# A helical minibinder against a PaaI family thioesterase

The target was a PaaI family thioesterase from Epsilonproteobacteria, possibly a single domain of the protein. Its site was a patch of strands and loops that mixed hydrophobic side chains, charged groups and accessible backbone.

Target sequence: MMRQEELEMEERVDMEDETSDTEFEQVKLATHQSINHTLCGVLLELDVGYAKVALDTVQEMSVDDMGLVHGGFTFGAADFAAMAAINDPNVVLVNSECRFLSPVKVGERIIFEARALTQEGRKRQVHVVGKFEEIKVFEGHFLTVILDAHVLELKLLKEKEQQEKEE

Starting binder, 72 residues: SRRRERRIRRLEQRIKNLEDSIAITKAILREAEEGGMDADDAEIYPVRAENLPKLQRMLAESQAALAAAKAQ

Every structure and outcome here was predicted by computation, and none was measured. Each variant was built on, and compared with, the best design up to that point, called the working design.

## Helix 2 along the target's strands

The first variant was Glu43Ile/Arg57Lys. Binder Glu43 had formed a salt bridge with target Arg99, and binder Arg57 another with target Glu134. The variant was predicted to bind less tightly than the start. Ile43 rested against Arg99 but could not pair with its charge, and the shorter Lys57 found no lasting partner. Losing the salt bridges was the likely cost.

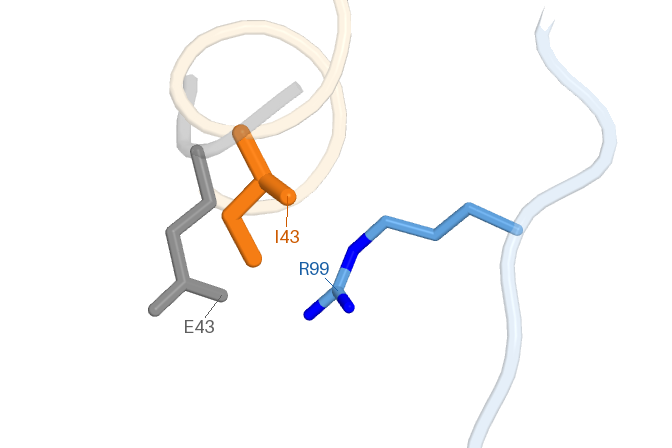
Glu43Ile beside target Arg99, with the old side chain gray, the new one orange and the target's residues blue. Here and below, any dashes link polar atoms that lie close in one sampled model; the text goes by what most predictions agree on, which may be fewer bonds.

Ile44Phe enlarged a binder residue that lay against target Arg99. Predicted affinity stood about level with that of the working design, which was retained. The ring also reached target Leu101, as did binder Arg48, but the Glu43 salt bridge disappeared, so gains and losses may have cancelled.

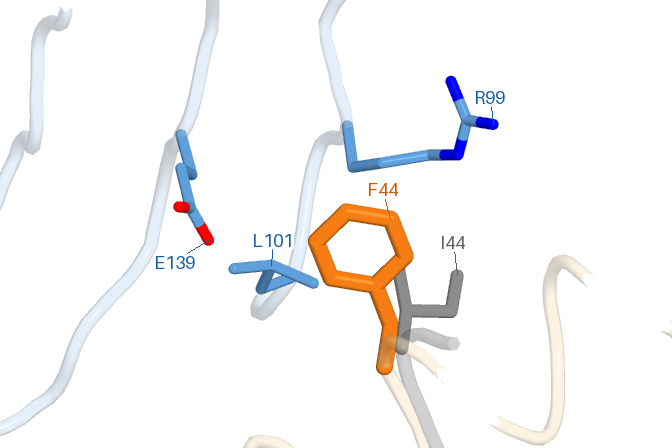
Ile44Phe with target Arg99, Leu101 and Glu139.

In Asp40Glu/Arg48Leu, binder Asp40 had no regular partner, while Arg48 had hydrogen-bonded to the backbone of target Phe100. Computed affinity increased, and this became the working design. Leu48 lay against target Leu101, and Glu40 stayed free of the target. The hydrophobic contact may have helped, as may glutamate's greater preference for helices, but the two were not separated.

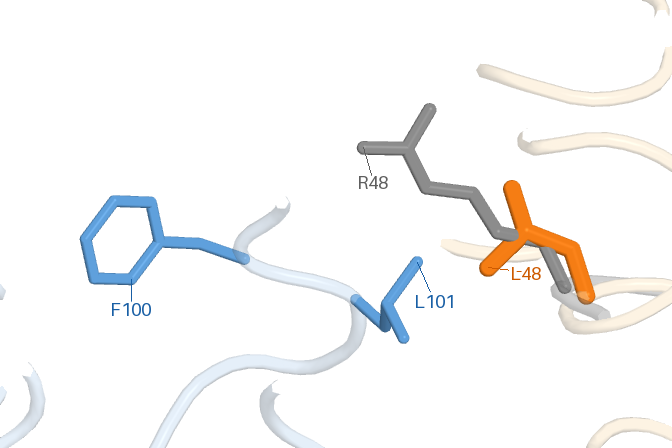
Arg48Leu with target Phe100 and Leu101.

## Both helices and the loop around target Pro103

Ser21Thr/Ile44Phe/Val47Met spanned both helices. Binder Ser21 had hydrogen-bonded to target Lys105, Ile44 had touched target Arg99 and Leu101, and Val47 had sat against target Leu101 and Lys136. The combination was predicted to be strongly detrimental to binding. Phe44 kept the same partners, Met47 traded Lys136 for target Glu139, and Thr21 moved to target Pro103. Binder Asn17 lost its backbone hydrogen bond to Lys105, and binder Ile24 left Pro103. Methionine may have been too long for valine's place.

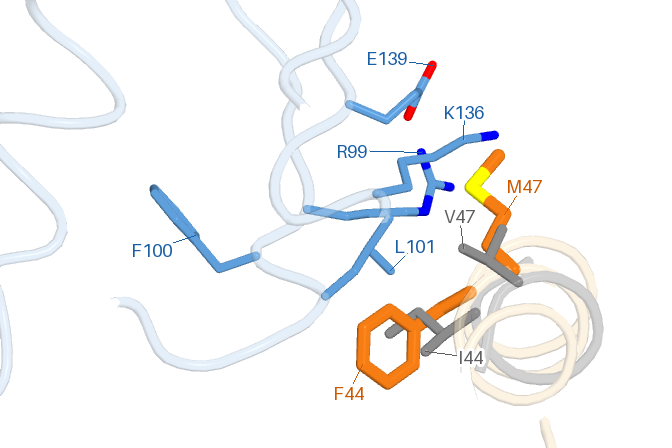
Val47Met and Ile44Phe with target Arg99, Leu101, Lys136 and Glu139.

Leu48Trp/Met58Tyr put aromatic rings where binder Leu48 had met target Leu101 and Met58 had met target Glu133 and Ile135. Modelled affinity turned out far lower. The binder could not be placed reliably, so crowding by the larger side chains remained a guess.

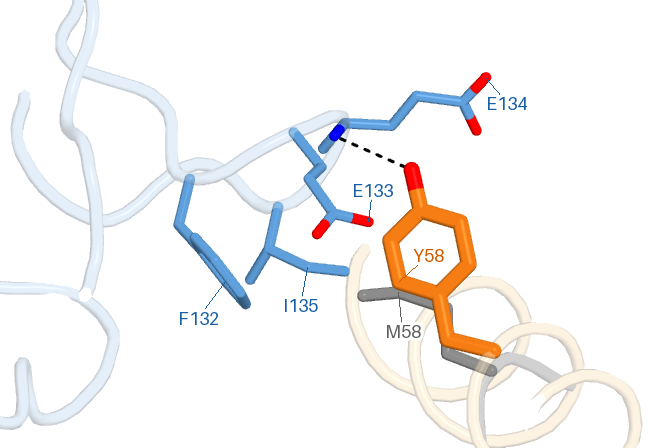
Met58Tyr with target Phe132, Glu133, Glu134 and Ile135.

Ser21Thr/Glu43Asp/Val47Glu changed the binder's serine at target Lys105, its glutamate at Arg99 and its valine at Leu101 and Lys136. In the prediction, this seemed to hurt binding badly. Yet salt bridges were plentiful: Asp43 paired with Arg99, Glu47 with Arg99 and Lys136, and binder Asp20 with Lys105. Glu47 also approached the like charge of target Glu139, and placing a carboxylate there, against a leucine, may have outweighed those pairings. Thr21 again touched target Pro103, with the same losses at binder Asn17 and Ile24.

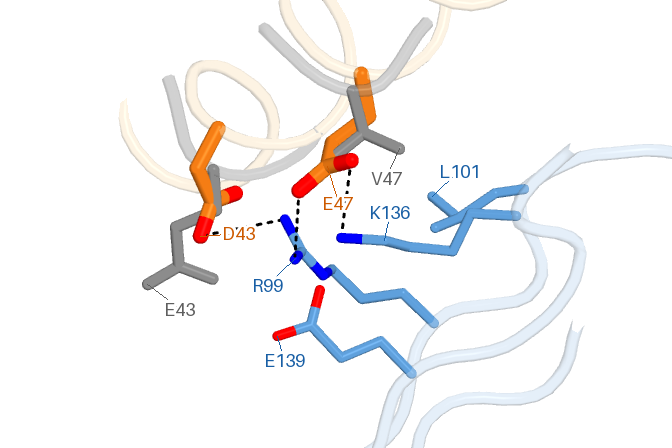
Val47Glu and Glu43Asp with target Arg99, Leu101, Lys136 and Glu139.

## Helix 1 at the rim of the site

Thr25Val swapped a hydroxyl for a methyl at a binder position with no persistent target contact. The binder was expected to bind much less tightly. Val25 made no such contact either, and the contacts did not explain the drop.

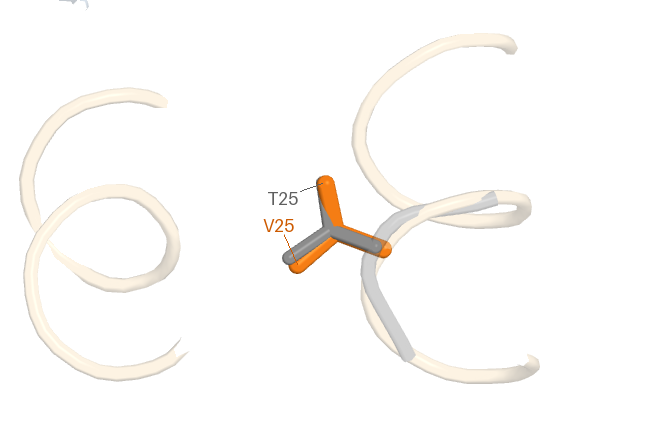
Thr25Val, with no target residue near enough to draw.

Leu29Ile altered another binder residue that lay clear of the target. Computed affinity stood roughly level with that of the working design, and the substitution was not kept. Ile29 also stayed clear, consistent with a conservative change outside the interface.

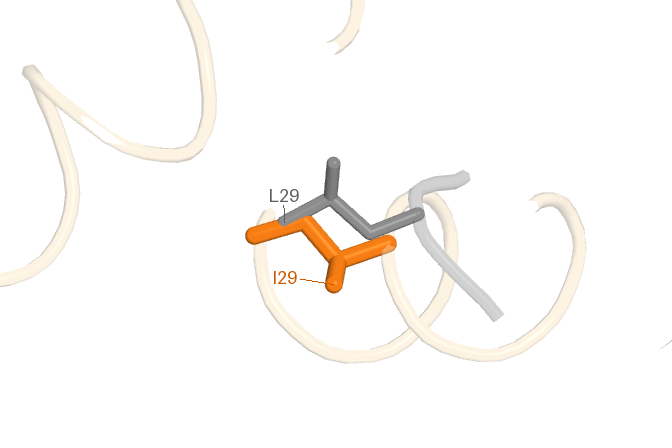
Leu29Ile, with no target residue in drawing range.

In Ser21Thr/Asp41Glu, binder Ser21 had bonded to target Lys105, and Asp41 had no stable partner. Predicted affinity about matched that of the working design, which stayed in place. Thr21 kept the hydrogen bond and added target Pro103, while Glu41 remained unengaged. Binder Met58 gained target Phe132, but binder Ile24 and Leu48 lost their contacts with Pro103 and Leu101. Threonine thus appeared tolerable, pointing toward position 47 in the earlier Ser21Thr variants.

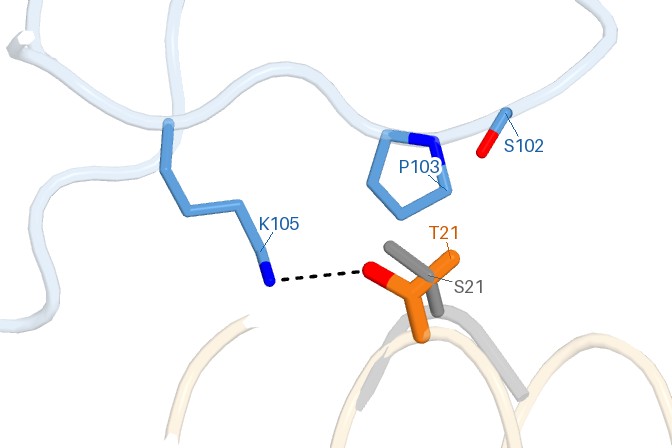
Ser21Thr with target Ser102, Pro103 and Lys105.

## The target's Lys105 and Glu134 loops

Asn17Tyr/Lys54Trp replaced binder Asn17, which had touched target Lys105 and made a backbone hydrogen bond with it, and Lys54, which had lain across target Glu134 and Ile135. The pair was modelled as highly detrimental to binding. No dependable bound arrangement emerged, perhaps because these close contacts left little room for rings.

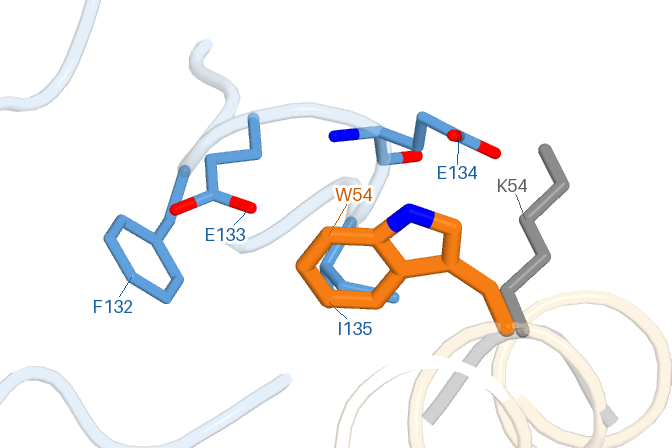
Lys54Trp, laid onto the earlier design's pose, with target Phe132, Glu133, Glu134 and Ile135.

Ser21Thr/Thr25Val/Leu48Arg revisited binder Ser21 at target Lys105, the unengaged Thr25, and Leu48 at target Leu101. Predicted affinity turned out higher, and all three substitutions entered the working design. Thr21 met target Pro103, Val25 grazed target Ser102 and Pro103, and the restored Arg48 hydrogen-bonded to the backbone of both Phe100 and Leu101. Target Lys105 gained a salt bridge with binder Asp20, though it lost the Asn17 backbone bond and neared the like charge of binder Lys16. Binder Met58 reached target Phe132. Since Thr25Val alone had fared so poorly, the substitutions probably depended on one another, perhaps by reseating the binder.

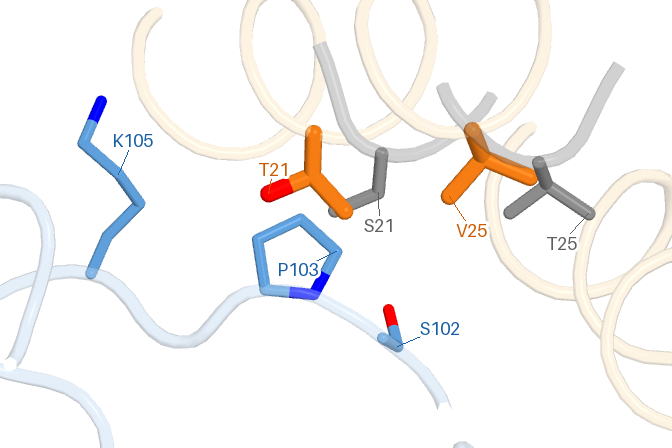
Ser21Thr and Thr25Val with target Ser102, Pro103 and Lys105.

In Arg14Ala/Asn51Arg, binder Arg14 had paired with target Glu133, while Asn51 had touched target Ile135 and hydrogen-bonded to the Lys136 backbone. The change seemed to hurt predicted binding severely. The binder's placement became uncertain. Alanine cannot form the salt bridge, and arginine may have been too long to replace asparagine against the strand.

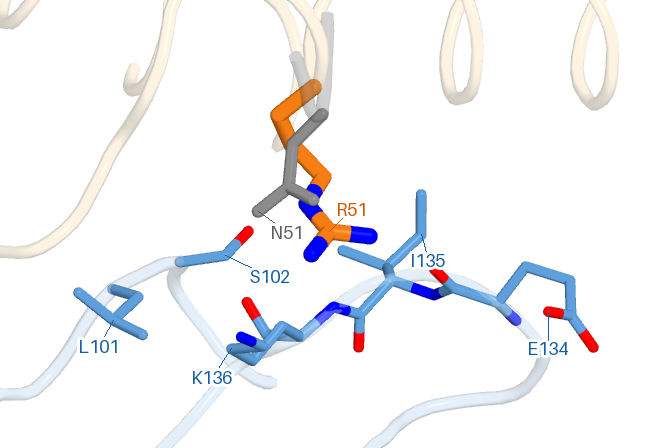
Asn51Arg, laid onto the earlier design's pose, with target Leu101, Ser102, Glu134, Ile135 and Lys136.

## Along helix 1 and the flanks of the interface

Ile28Leu moved a side-chain branch at a binder position with no sustained target contact. This binder was predicted to bind more tightly and became the working design. Leu28 stayed off the target, but binder Ile44 gained contact with target Leu101. The benefit was presumably indirect, through internal packing or leucine's better fit to a helix.

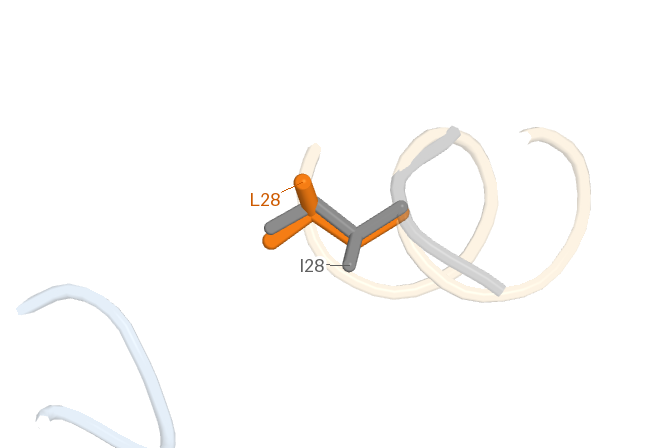
Ile28Leu, with no target residue close enough to show.

Leu18Met/Asp20Ser changed binder Leu18, which had just brushed target Phe132, and Asp20, the salt-bridge partner of target Lys105. Modelled affinity stood below that of the working design. Ser20 offered Lys105 only a hydrogen bond, and Met18 had no lasting contact. Binder Asn17 lost a hydrogen bond to the backbone of target Val106, and Met58 left Phe132. These losses and the missing charge pair plausibly added up.

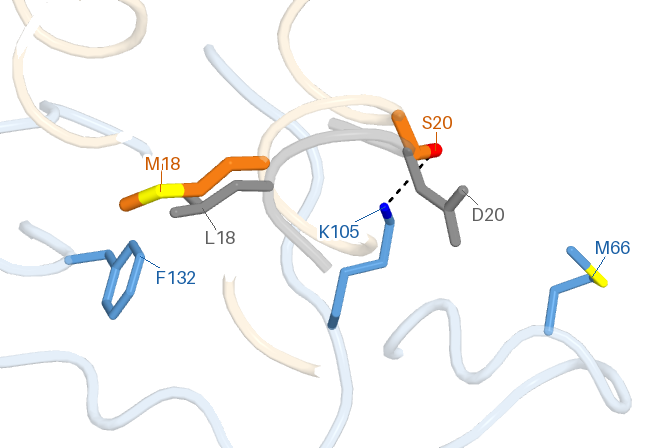
Asp20Ser and Leu18Met with target Met66, Lys105 and Phe132.

Thr21Ser/Glu43Pro/Met58Gln altered the binder's contacts with target Pro103, with Arg99, and with Phe132, Glu133 and Ile135, respectively. Computed affinity decreased sharply. No trustworthy complex was obtained. Proline could have distorted helix 2 while removing a salt bridge, and the other two substitutions reduced nonpolar surface, but none could be singled out.

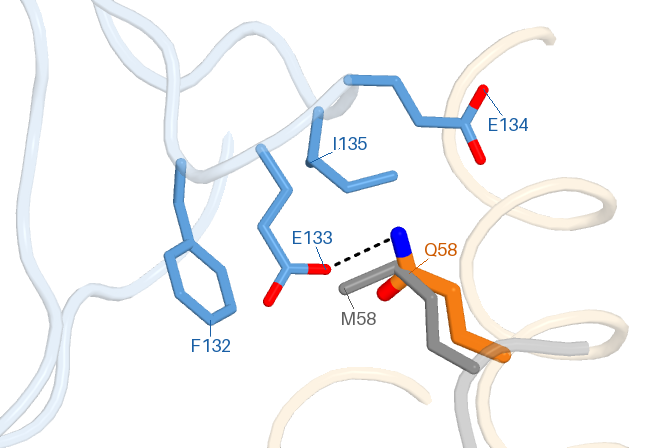
Met58Gln with target Phe132, Glu133, Glu134 and Ile135.

In Arg14Val/Val25Met, binder Arg14 had paired with target Glu133, and Val25 had skimmed target Ser102 and Pro103. The variant was predicted to be very detrimental to binding. Met25 settled against Ser102, but Val14 found no partner, and binder Asn17 lost its bond to target Val106. The missing salt bridge was a likely contributor, although the longer methionine may also have displaced helix 1.

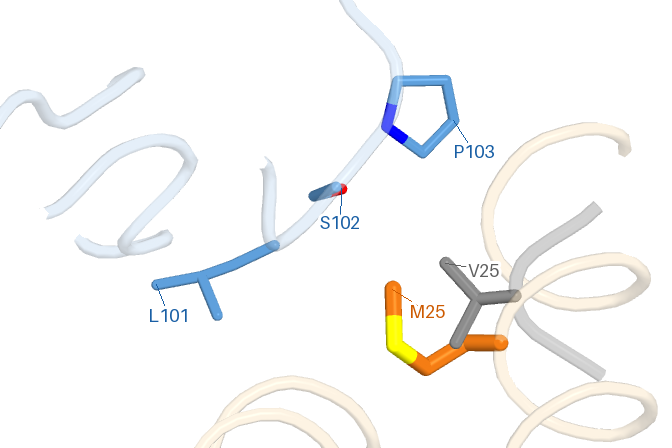
Val25Met with target Leu101, Ser102 and Pro103.

## The whole interface

The best design was the one produced by Ile28Leu. It carried Ser21Thr/Thr25Val/Ile28Leu/Asp40Glu relative to the start, with position 48 back at arginine, and was predicted to bind far better than the starting binder.

Final binder: SRRRERRIRRLEQRIKNLEDTIAIVKALLREAEEGGMDAEDAEIYPVRAENLPKLQRMLAESQAALAAAKAQ

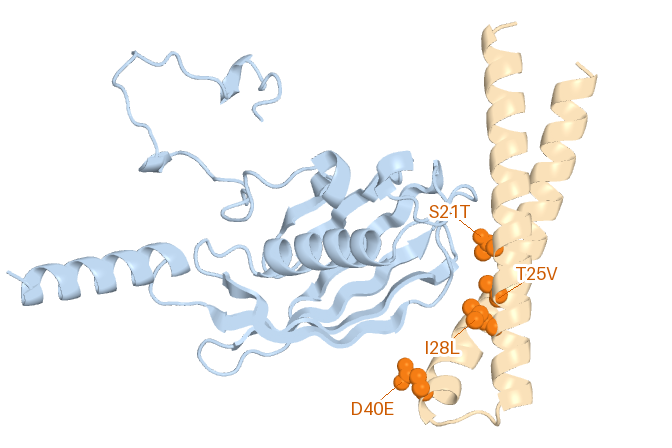
The final complex, with the target pale blue, the binder pale orange and side chains that differ from the start as orange spheres.

The predictions favored a nonpolar center flanked by charge pairs. Binder Ile44 and a compact Val47 covered target Leu101, while Lys54, Leu55 and a flexible Met58 gathered around target Ile135. Binder Thr21 and Ile24 met target Pro103. Around these, binder Arg14, Asp20 and Glu43 complemented target Glu133, Lys105 and Arg99, and the polar side chains of binder Asn17, Arg48 and Asn51 bonded to target backbone. Leucine was also workable at 48 in one setting.

The predictions disfavored variants that replaced those three charged residues with neutral ones, put a long or acidic side chain at 47, or introduced aromatic rings at 17, 48, 54 and 58 or arginine at 51, although all of these came in combinations. At the rim, they favored leucine at 28, and valine at 25 only alongside Thr21 and Arg48. Extra salt bridges did not guarantee better predicted binding, and residues with little or no target contact still mattered.